The surface that this antibody Fv covers on bS18, a small ribosomal subunit protein from Actinomycetota, is a patchwork of short helices and loops, with many basic side chains set among acidic and hydrophobic ones.

Target sequence: MARKASTRRRPRSGSSYRRVKKRSCYFCDSKISYVDYKDITLLRRYISDARAKIRGRRSTGNCQRHQNAVARAVKNAREMALLPYTNQ

Starting design: VH: EVQLVESGGGLVQPGGSLRLSCAASGFTDRFPEMHWVRQAPGKGLEWVASIFPHLDITSYADSVKGRFTISADTSKNTAYLQMNSLRAEDTAVYYCARLELVRRGGGITTTGLQYWGQGTLVTVSS VL: DIQMTQSPSSLSASVGDRVTITCRASQSIYNLLAWYQQKPGKAPKLLIYSASTLQSGVPSRFSGSRSGTDFTLTISSLQPEDFATYYCQQLYAYYNKWTFGQGTKVEIK

A model of the two together, with the target as the first chain:
Amino acid sequence: MARKASTRRRPRSGSSYRRVKKRSCYFCDSKISYVDYKDITLLRRYISDARAKIRGRRSTGNCQRHQNAVARAVKNAREMALLPYTNQ
Amino acid sequence: EVQLVESGGGLVQPGGSLRLSCAASGFTDRFPEMHWVRQAPGKGLEWVASIFPHLDITSYADSVKGRFTISADTSKNTAYLQMNSLRAEDTAVYYCARLELVRRGGGITTTGLQYWGQGTLVTVSS
Amino acid sequence: DIQMTQSPSSLSASVGDRVTITCRASQSIYNLLAWYQQKPGKAPKLLIYSASTLQSGVPSRFSGSRSGTDFTLTISSLQPEDFATYYCQQLYAYYNKWTFGQGTKVEIK
Repeated sequence: MARKASTRRRPRSGSSYRRVKKRSCYFCDSKISYVDYKDITLLRRYISDARAKIRGRRSTGNCQRHQNAVARAVKNAREMALLPYTNQ
Repeated sequence: EVQLVESGGGLVQPGGSLRLSCAASGFTDRFPEMHWVRQAPGKGLEWVASIFPHLDITSYADSVKGRFTISADTSKNTAYLQMNSLRAEDTAVYYCARLELVRRGGGITTTGLQYWGQGTLVTVSS
Repeated sequence: DIQMTQSPSSLSASVGDRVTITCRASQSIYNLLAWYQQKPGKAPKLLIYSASTLQSGVPSRFSGSRSGTDFTLTISSLQPEDFATYYCQQLYAYYNKWTFGQGTKVEIK
């Protein structure tokens, strides 16, 4: 995964660089084709505690297809009252 | 074939430290998460800590926060519980446990804590 | 944190009796509740997950149900091997802060 332009520059002399951990898509690695909106425990792994927002791809490592599937499943779960819209 | 094995328990004085290990084998997916659950003699189960290494997430019970640190070495499929500033009330059997994920059709289903080790006894006594 | 209040704390029953154990959550946890059986000197055994789904290999005399924040474990015909302590656990809290009820000890008369 490409970092912002600042992370593509050459190493500076005498300094250590921080690297963003590479995370592969869990769903791809596990050959999961379907994200079940009824599996609330699974979905909550991908929801931020503070704001109840779906965690971004940089945090999760999900491919775009599975990120979209998670978002759709969360939306469906909220509409079916299986997940709250806020973490109150 | 699936196994969790705890180690590192023992007798320690108040204020002392111990490090527990939980080695996992026989699992086919990435090292997803690990839990520590303890049980004081004659008492109920108490969740202590959890770690989700792939998301860099750790959590602690209020009773141990600031004193215990959970960590993992995913290359060794091993989780650790570093216990500092131990107190008499930390005396317990410490279990490691892992969630079961069951494959159903093209998806997975989360169940509960299906996999448990045998437990390791920690005694904090003068 | 989410508190799980289990009742009764203990009970005695005869073989063949219908036994009911309840667990109440301090807030909504939807159906994200598991039941465990623990025998002395052994690790807990998962019986039921998602409030009502029976774990593979668990006898069909065990069942679970939910009404709002109240959850029930039922043993339809108590057997001698069912002498144990039973725990509920919520699996709702963020970052896996999954607290247990205090347990219910079932003694066979």

Numbering is sequential along each chain. Binder residues carry the label VH or VL, and unlabelled residues belong to the target. All structures, and the effects of every mutation, are inferred from prediction rather than measured. Each round alters the parent sequence, meaning the best design so far.

The first round puts glutamine in place of VL Tyr92, a CDR-L3 residue that lies against Arg44 and hydrogen-bonds to it through its own backbone. The variant ranks level with the parent sequence, which stays. Glutamine gives up both contacts and only grazes Ile40. New packing elsewhere, including VL Tyr94 on Pro84, may compensate.

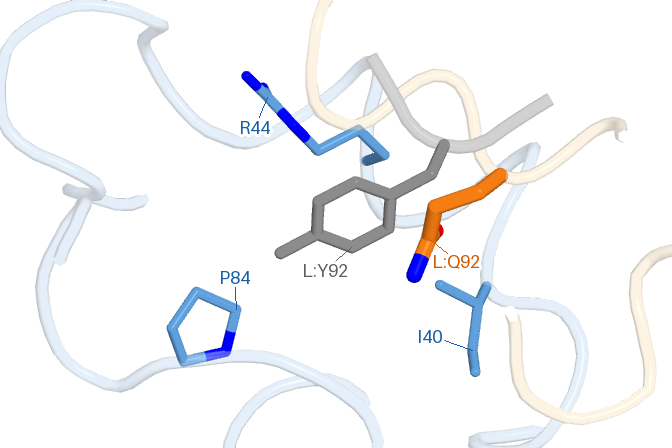
Glutamine (orange, the new side chain) in place of VL Tyr92 (gray, the old), with the target's Ile40, Arg44 and Pro84 in blue. In every panel, a dashed line is a polar contact in that particular model; the text counts only contacts that most of the models share.

In CDR-H3, VH Arg103 rests on Lys31 and hydrogen-bonds to the backbone of Ser30 and Lys31. With phenylalanine in its place, the prediction is essentially unchanged. The ring packs against Ser30 and Ile32, apparently an even trade of polar contacts for nonpolar ones.

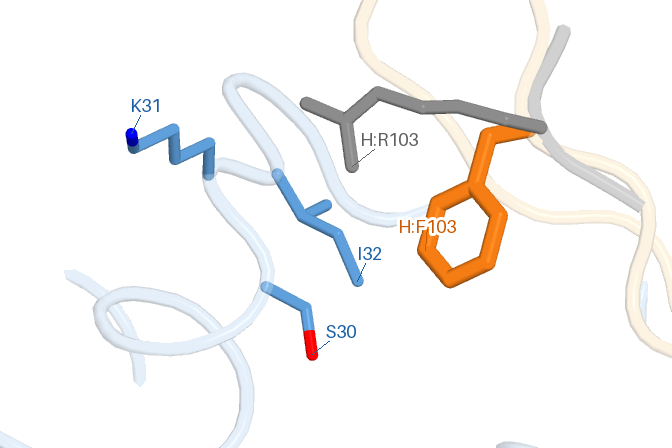
Phenylalanine in place of VH Arg103, beside Ser30, Lys31 and Ile32.

Further along that loop, phenylalanine goes in place of VH Thr110, which touches Thr41 and bonds to Asp39 through both side chain and backbone. The result is a tie in silico. The larger residue covers Thr41, Leu42 and Arg45, but the bonds to Asp39 disappear, as do some contacts of VH Arg103 and VH Gly106. Gains and losses seem to cancel.

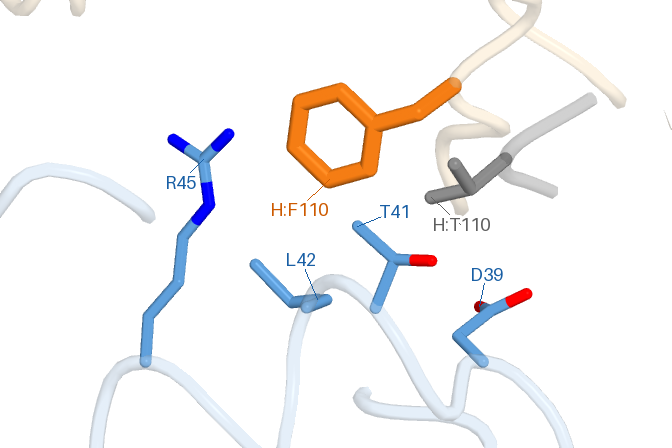
Phenylalanine in place of VH Thr110, with Asp39, Thr41, Leu42 and Arg45.

The next mutation is methionine in place of VL Tyr30, whose ring sits on Ala81 and Leu82 from CDR-L1. It ranks about the same. Methionine keeps only the contact with Leu82, suggesting that a flexible hydrophobic chain serves this patch as well as a ring.

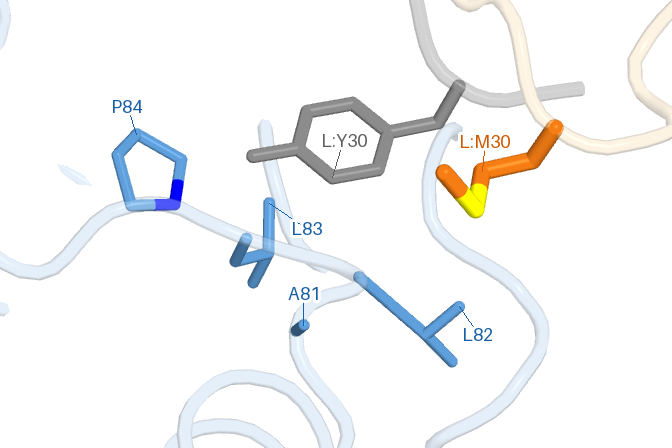
Methionine in place of VL Tyr30, near Ala81, Leu82, Leu83 and Pro84.

In CDR-H2, VH Phe52 packs against Arg45. Aspartate in its place comes out neither ahead nor behind. The carboxylate forms a salt bridge with the same arginine, and in this background charge pairing appears to substitute for the ring.

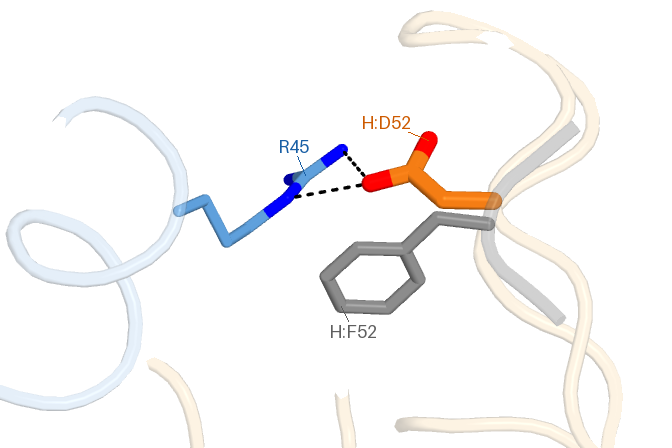
Aspartate in place of VH Phe52, facing Arg45.

Nearby, tyrosine is tried in place of VH Asp56, which forms salt bridges with Lys21 and Arg23. The ranking holds steady. Tyrosine lies against Arg23, and VH Leu55 and VH Ile57 reach Arg55, while VH Glu33 loses its salt bridge to Arg45. The new contacts plausibly offset the lost ion pairs, which often contribute little when exposed to water.

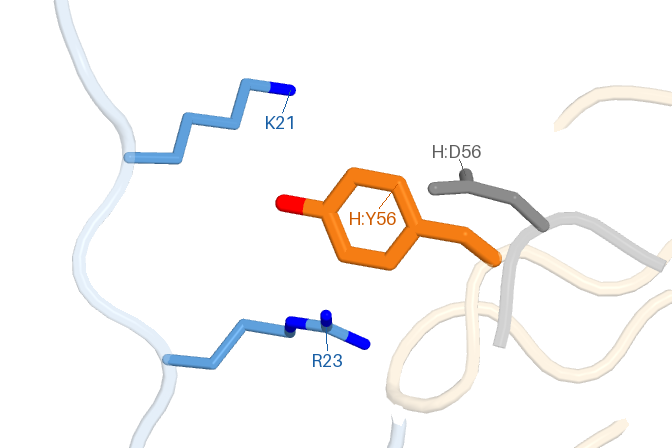
Tyrosine in place of VH Asp56, with Lys21 and Arg23.

VH Gly107, in CDR-H3, only brushes Ile32 and Tyr34. Leucine in its place performs much like the parent sequence. The added side chain meets Tyr34 and Asp36, but neighbouring VH Gly106 loses a hydrogen bond to Ser33, which may erase any benefit.

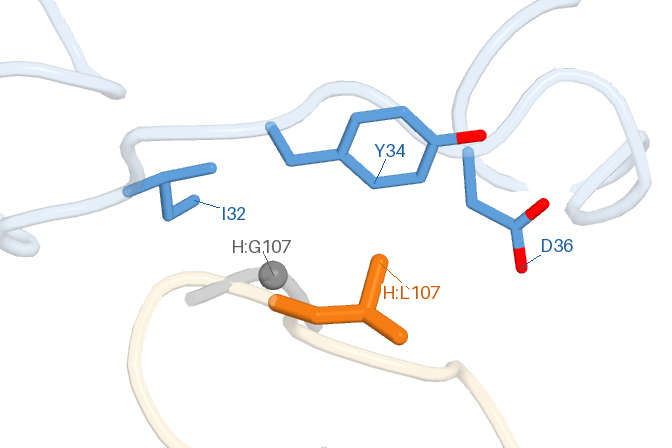
Leucine in place of VH Gly107, among Ile32, Tyr34 and Asp36.

Isoleucine in place of VL Leu91 alters a CDR-L3 residue in only glancing contact with Thr41. The prediction does not separate the two designs. Isoleucine is just as marginal, so moving the branch point probably changes little that the target encounters. The starting design remains the parent sequence.

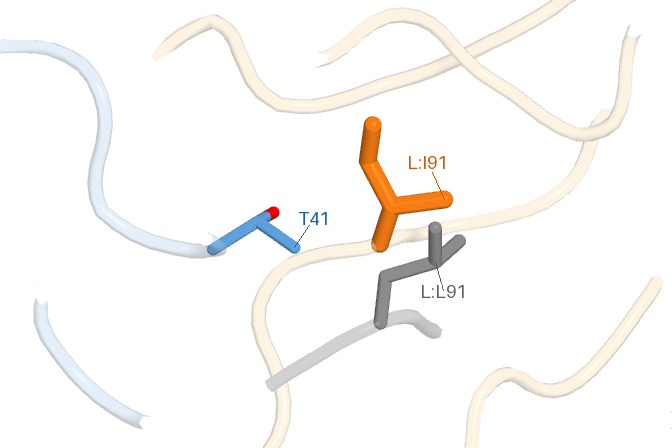
Isoleucine in place of VL Leu91, next to Thr41.

Back in CDR-L1, tyrosine goes in place of VL Leu32, which packs against Ile40. This variant ranks better and becomes the parent sequence. Tyrosine retains Ile40, extends onto Lys38 and hydrogen-bonds to that residue's backbone, while VL Tyr92 gains a bond to the backbone of Leu82. A longer side chain with a polar tip seems to help anchor VL at this stage.

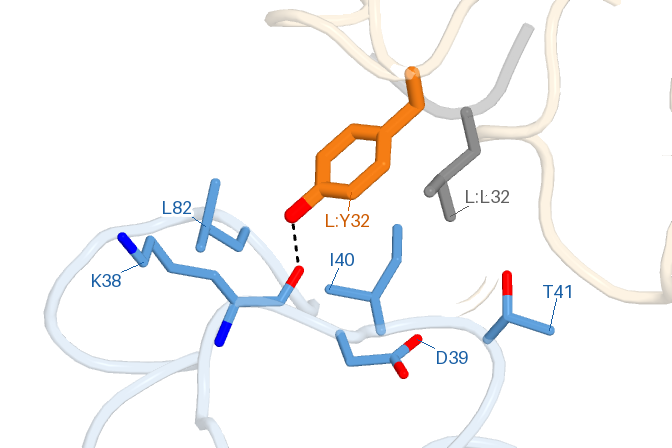
Tyrosine in place of VL Leu32, with Lys38, Asp39, Ile40, Thr41 and Leu82.

VH Leu55 of CDR-H2 now nestles among Arg45, Tyr46 and Thr60. With arginine in its place, the design ranks far worse and is set aside. The prediction yields no reliable arrangement of the complex, so new contacts cannot be read. A likely cause is the introduction of a long, positively charged chain into a packed site already bordered by arginine.

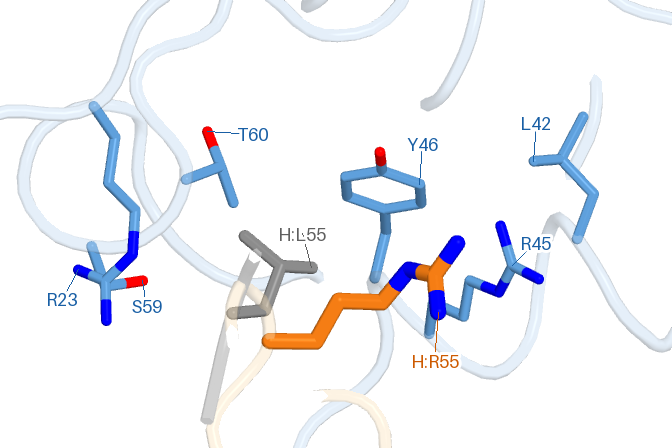
Arginine in place of VH Leu55, overlaid on the earlier design's pose, with Arg23, Leu42, Arg45, Tyr46, Ser59 and Thr60.

The following round puts serine in place of VH Phe52, whose ring in this parent sequence touches Tyr26 as well as Arg45. It underperforms by a wide margin in silico, and phenylalanine stays. Here too the placement of the binder is uncertain. Serine presumably fails to replace the ring's packing and, unlike aspartate, offers Arg45 no opposite charge.

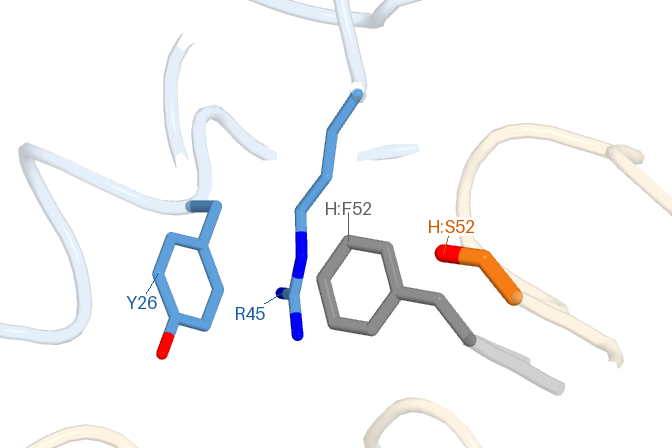
Serine in place of VH Phe52, with Tyr26 and Arg45.

Leucine is then tried in place of VH Arg103, which still bonds to the backbone of Ser30 and Lys31. The two designs rank alike, and arginine is retained. Leucine settles on Ile32, much as phenylalanine does, again suggesting that hydrophobic contact can stand in for those hydrogen bonds.

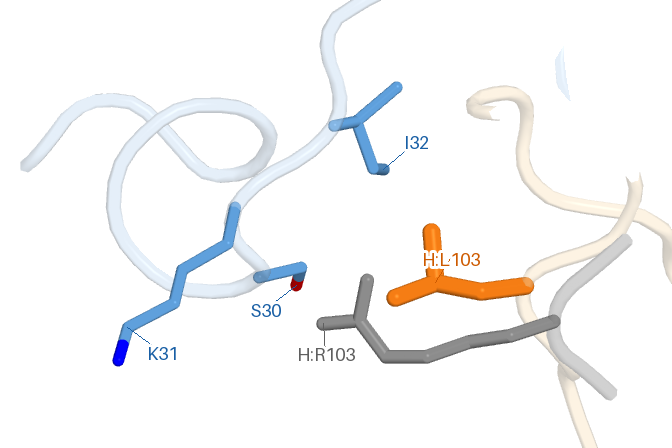
Leucine in place of VH Arg103, beside Ser30, Lys31 and Ile32.

Aspartate in place of VH Phe52 returns, now with VL Tyr32 present and the ring touching both Tyr26 and Arg45. It comes out behind in the prediction and is dropped. The salt bridge to Arg45 forms as before, but aspartate does not cover Tyr26, and new packing there by VH Ile108 evidently falls short. A ring with two partners may be harder to replace than a ring with one.

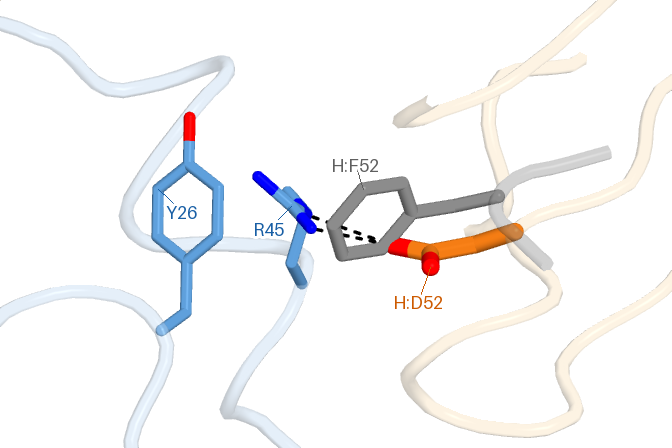
Aspartate in place of VH Phe52, with Tyr26 and Arg45.

In CDR-H3, arginine goes in place of VH Leu101, which scarcely reaches Tyr26. The variant outperforms the parent sequence in silico and succeeds it. Arginine packs on Leu42, although its charge lies close to the like charge of Arg45. Around it, VH Arg103 gains contact with Ile32, VH Thr110 hydrogen-bonds to Thr41, and VL Asn96 hydrogen-bonds to Arg45. The advantage probably comes from reach and a closer overall fit that outweigh the repulsion.

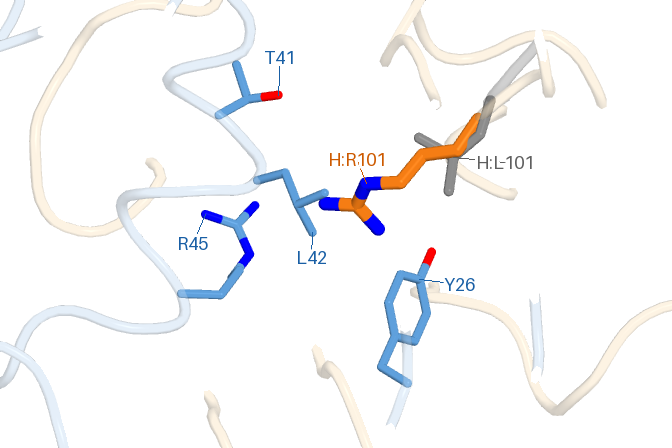
Arginine in place of VH Leu101, with Tyr26, Thr41, Leu42 and Arg45.

VH Phe31, in CDR-H1, has no consistent contact with the target. Histidine in its place comes out ahead in the prediction and is carried forward. The imidazole packs against Tyr26 and Asp29 and hydrogen-bonds to the latter. A ring that can also donate a hydrogen bond seems well matched to this pairing of aromatic and acidic residues.

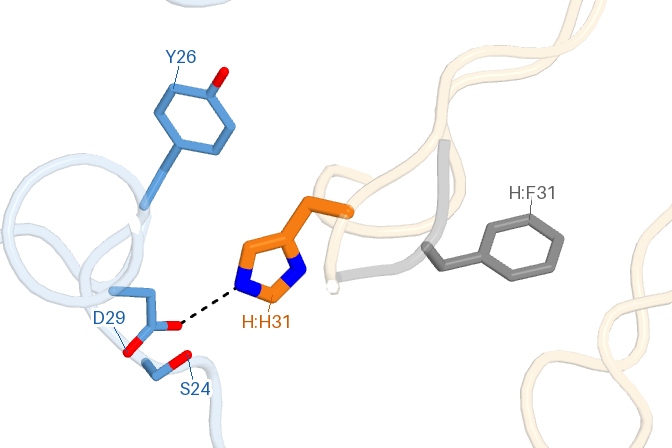
Histidine in place of VH Phe31, near Ser24, Tyr26 and Asp29.

Another round puts lysine in place of VH Arg103, which now rests on Lys31 and Ile32 while bonding to the backbone of Ser30 and Lys31. The ranking is unmoved, and arginine stays. Lysine reproduces all these contacts, in keeping with a position that tolerates varied chemistry.

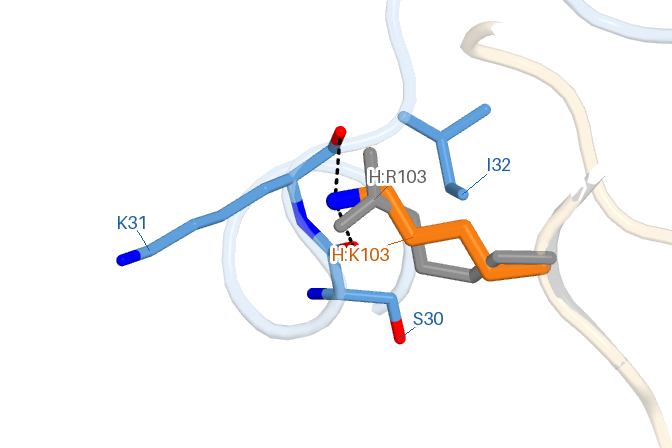
Lysine in place of VH Arg103, beside Ser30, Lys31 and Ile32.

Aspartate in place of VH Glu33 shortens a CDR-H1 side chain that forms a salt bridge with Arg45. The design ranks worse, so glutamate remains. The bridge survives, yet CDR-H3 loses contacts with Leu42, Ile32 and Thr41, even as VL gains some with Ala81 and Arg44. Reaching Arg45 with a shorter acid may shift the binder at the expense of CDR-H3.

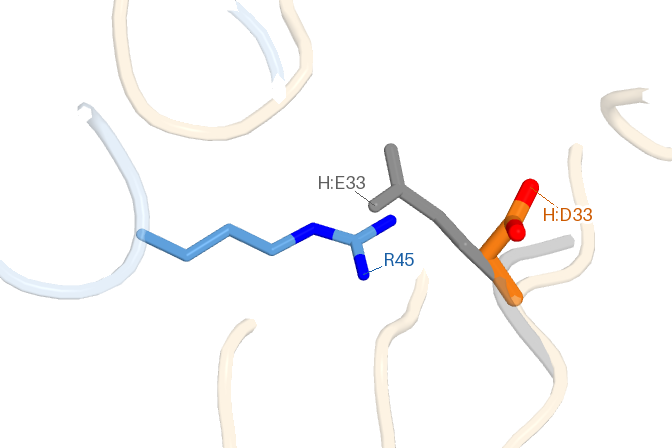
Aspartate in place of VH Glu33, facing Arg45.

Leucine in place of VL Tyr32 restores the original residue, removing a ring that packs on Lys38 and Ile40 and bonds to the Lys38 backbone. The variant ranks on a par with the parent sequence, which is kept. Leucine touches Ile40 alone, while VL Tyr92 gains packing on Arg44 and VL Ala93 loses a bond to it. The earlier advantage of tyrosine thus appears to depend on context, perhaps mattering less once VH has more contacts.

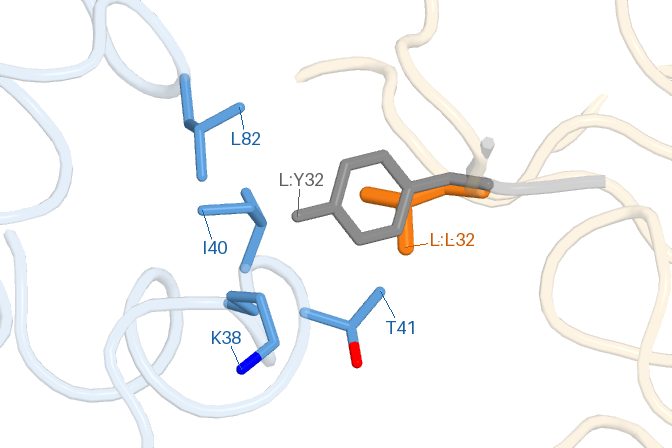
Leucine in place of VL Tyr32, with Lys38, Ile40, Thr41 and Leu82.

The best design overall carries tyrosine in place of VL Leu32, arginine in place of VH Leu101 and histidine in place of VH Phe31. It ranks far better than the starting design, although confidence in its predicted interface is only moderate.

Final design: VH: EVQLVESGGGLVQPGGSLRLSCAASGFTDRHPEMHWVRQAPGKGLEWVASIFPHLDITSYADSVKGRFTISADTSKNTAYLQMNSLRAEDTAVYYCARLERVRRGGGITTTGLQYWGQGTLVTVSS VL: DIQMTQSPSSLSASVGDRVTITCRASQSIYNYLAWYQQKPGKAPKLLIYSASTLQSGVPSRFSGSRSGTDFTLTISSLQPEDFATYYCQQLYAYYNKWTFGQGTKVEIK

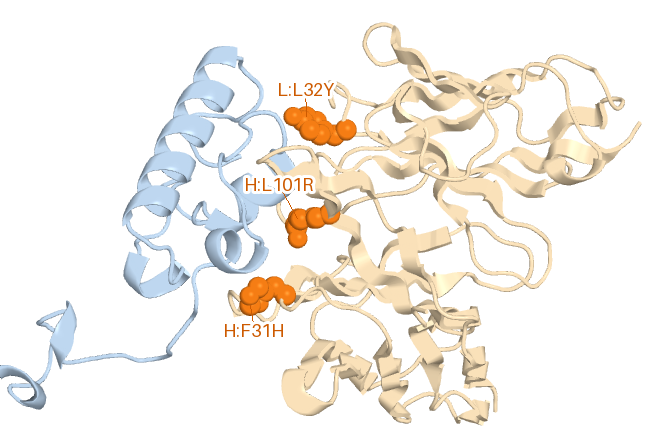
The whole final complex, with the target in pale blue, the binder in pale orange and the side chains that differ from the start as orange spheres.

On this target, the predictions favor a binder built around Arg45 and Tyr26. That means an aromatic ring at VH 52 spanning both, hydrophobic leucine at VH 55 against Arg45, Tyr46 and Thr60, and an acid of glutamate's length at VH 33. They also favor extending the contact from underused positions, with a hydrogen-bonding ring at VH 31 for Tyr26 and Asp29, and a long side chain at VH 101 to reach Leu42. Tyrosine at VL 32 suits Lys38 and Ile40, though leucine does about as well in the final background.

VH 103 accepts basic and hydrophobic residues alike, and the single alternatives tried at VH 56, 107 and 110 and at VL 30, 91 and 92 make little difference. What the predictions disfavor is arginine at VH 55, a small polar residue at VH 52 once its ring has two partners, and a shortened acid at VH 33. Charge alone is a poor guide beside Arg45, where a salt bridge can accompany a worse ranking and a like charge a better one.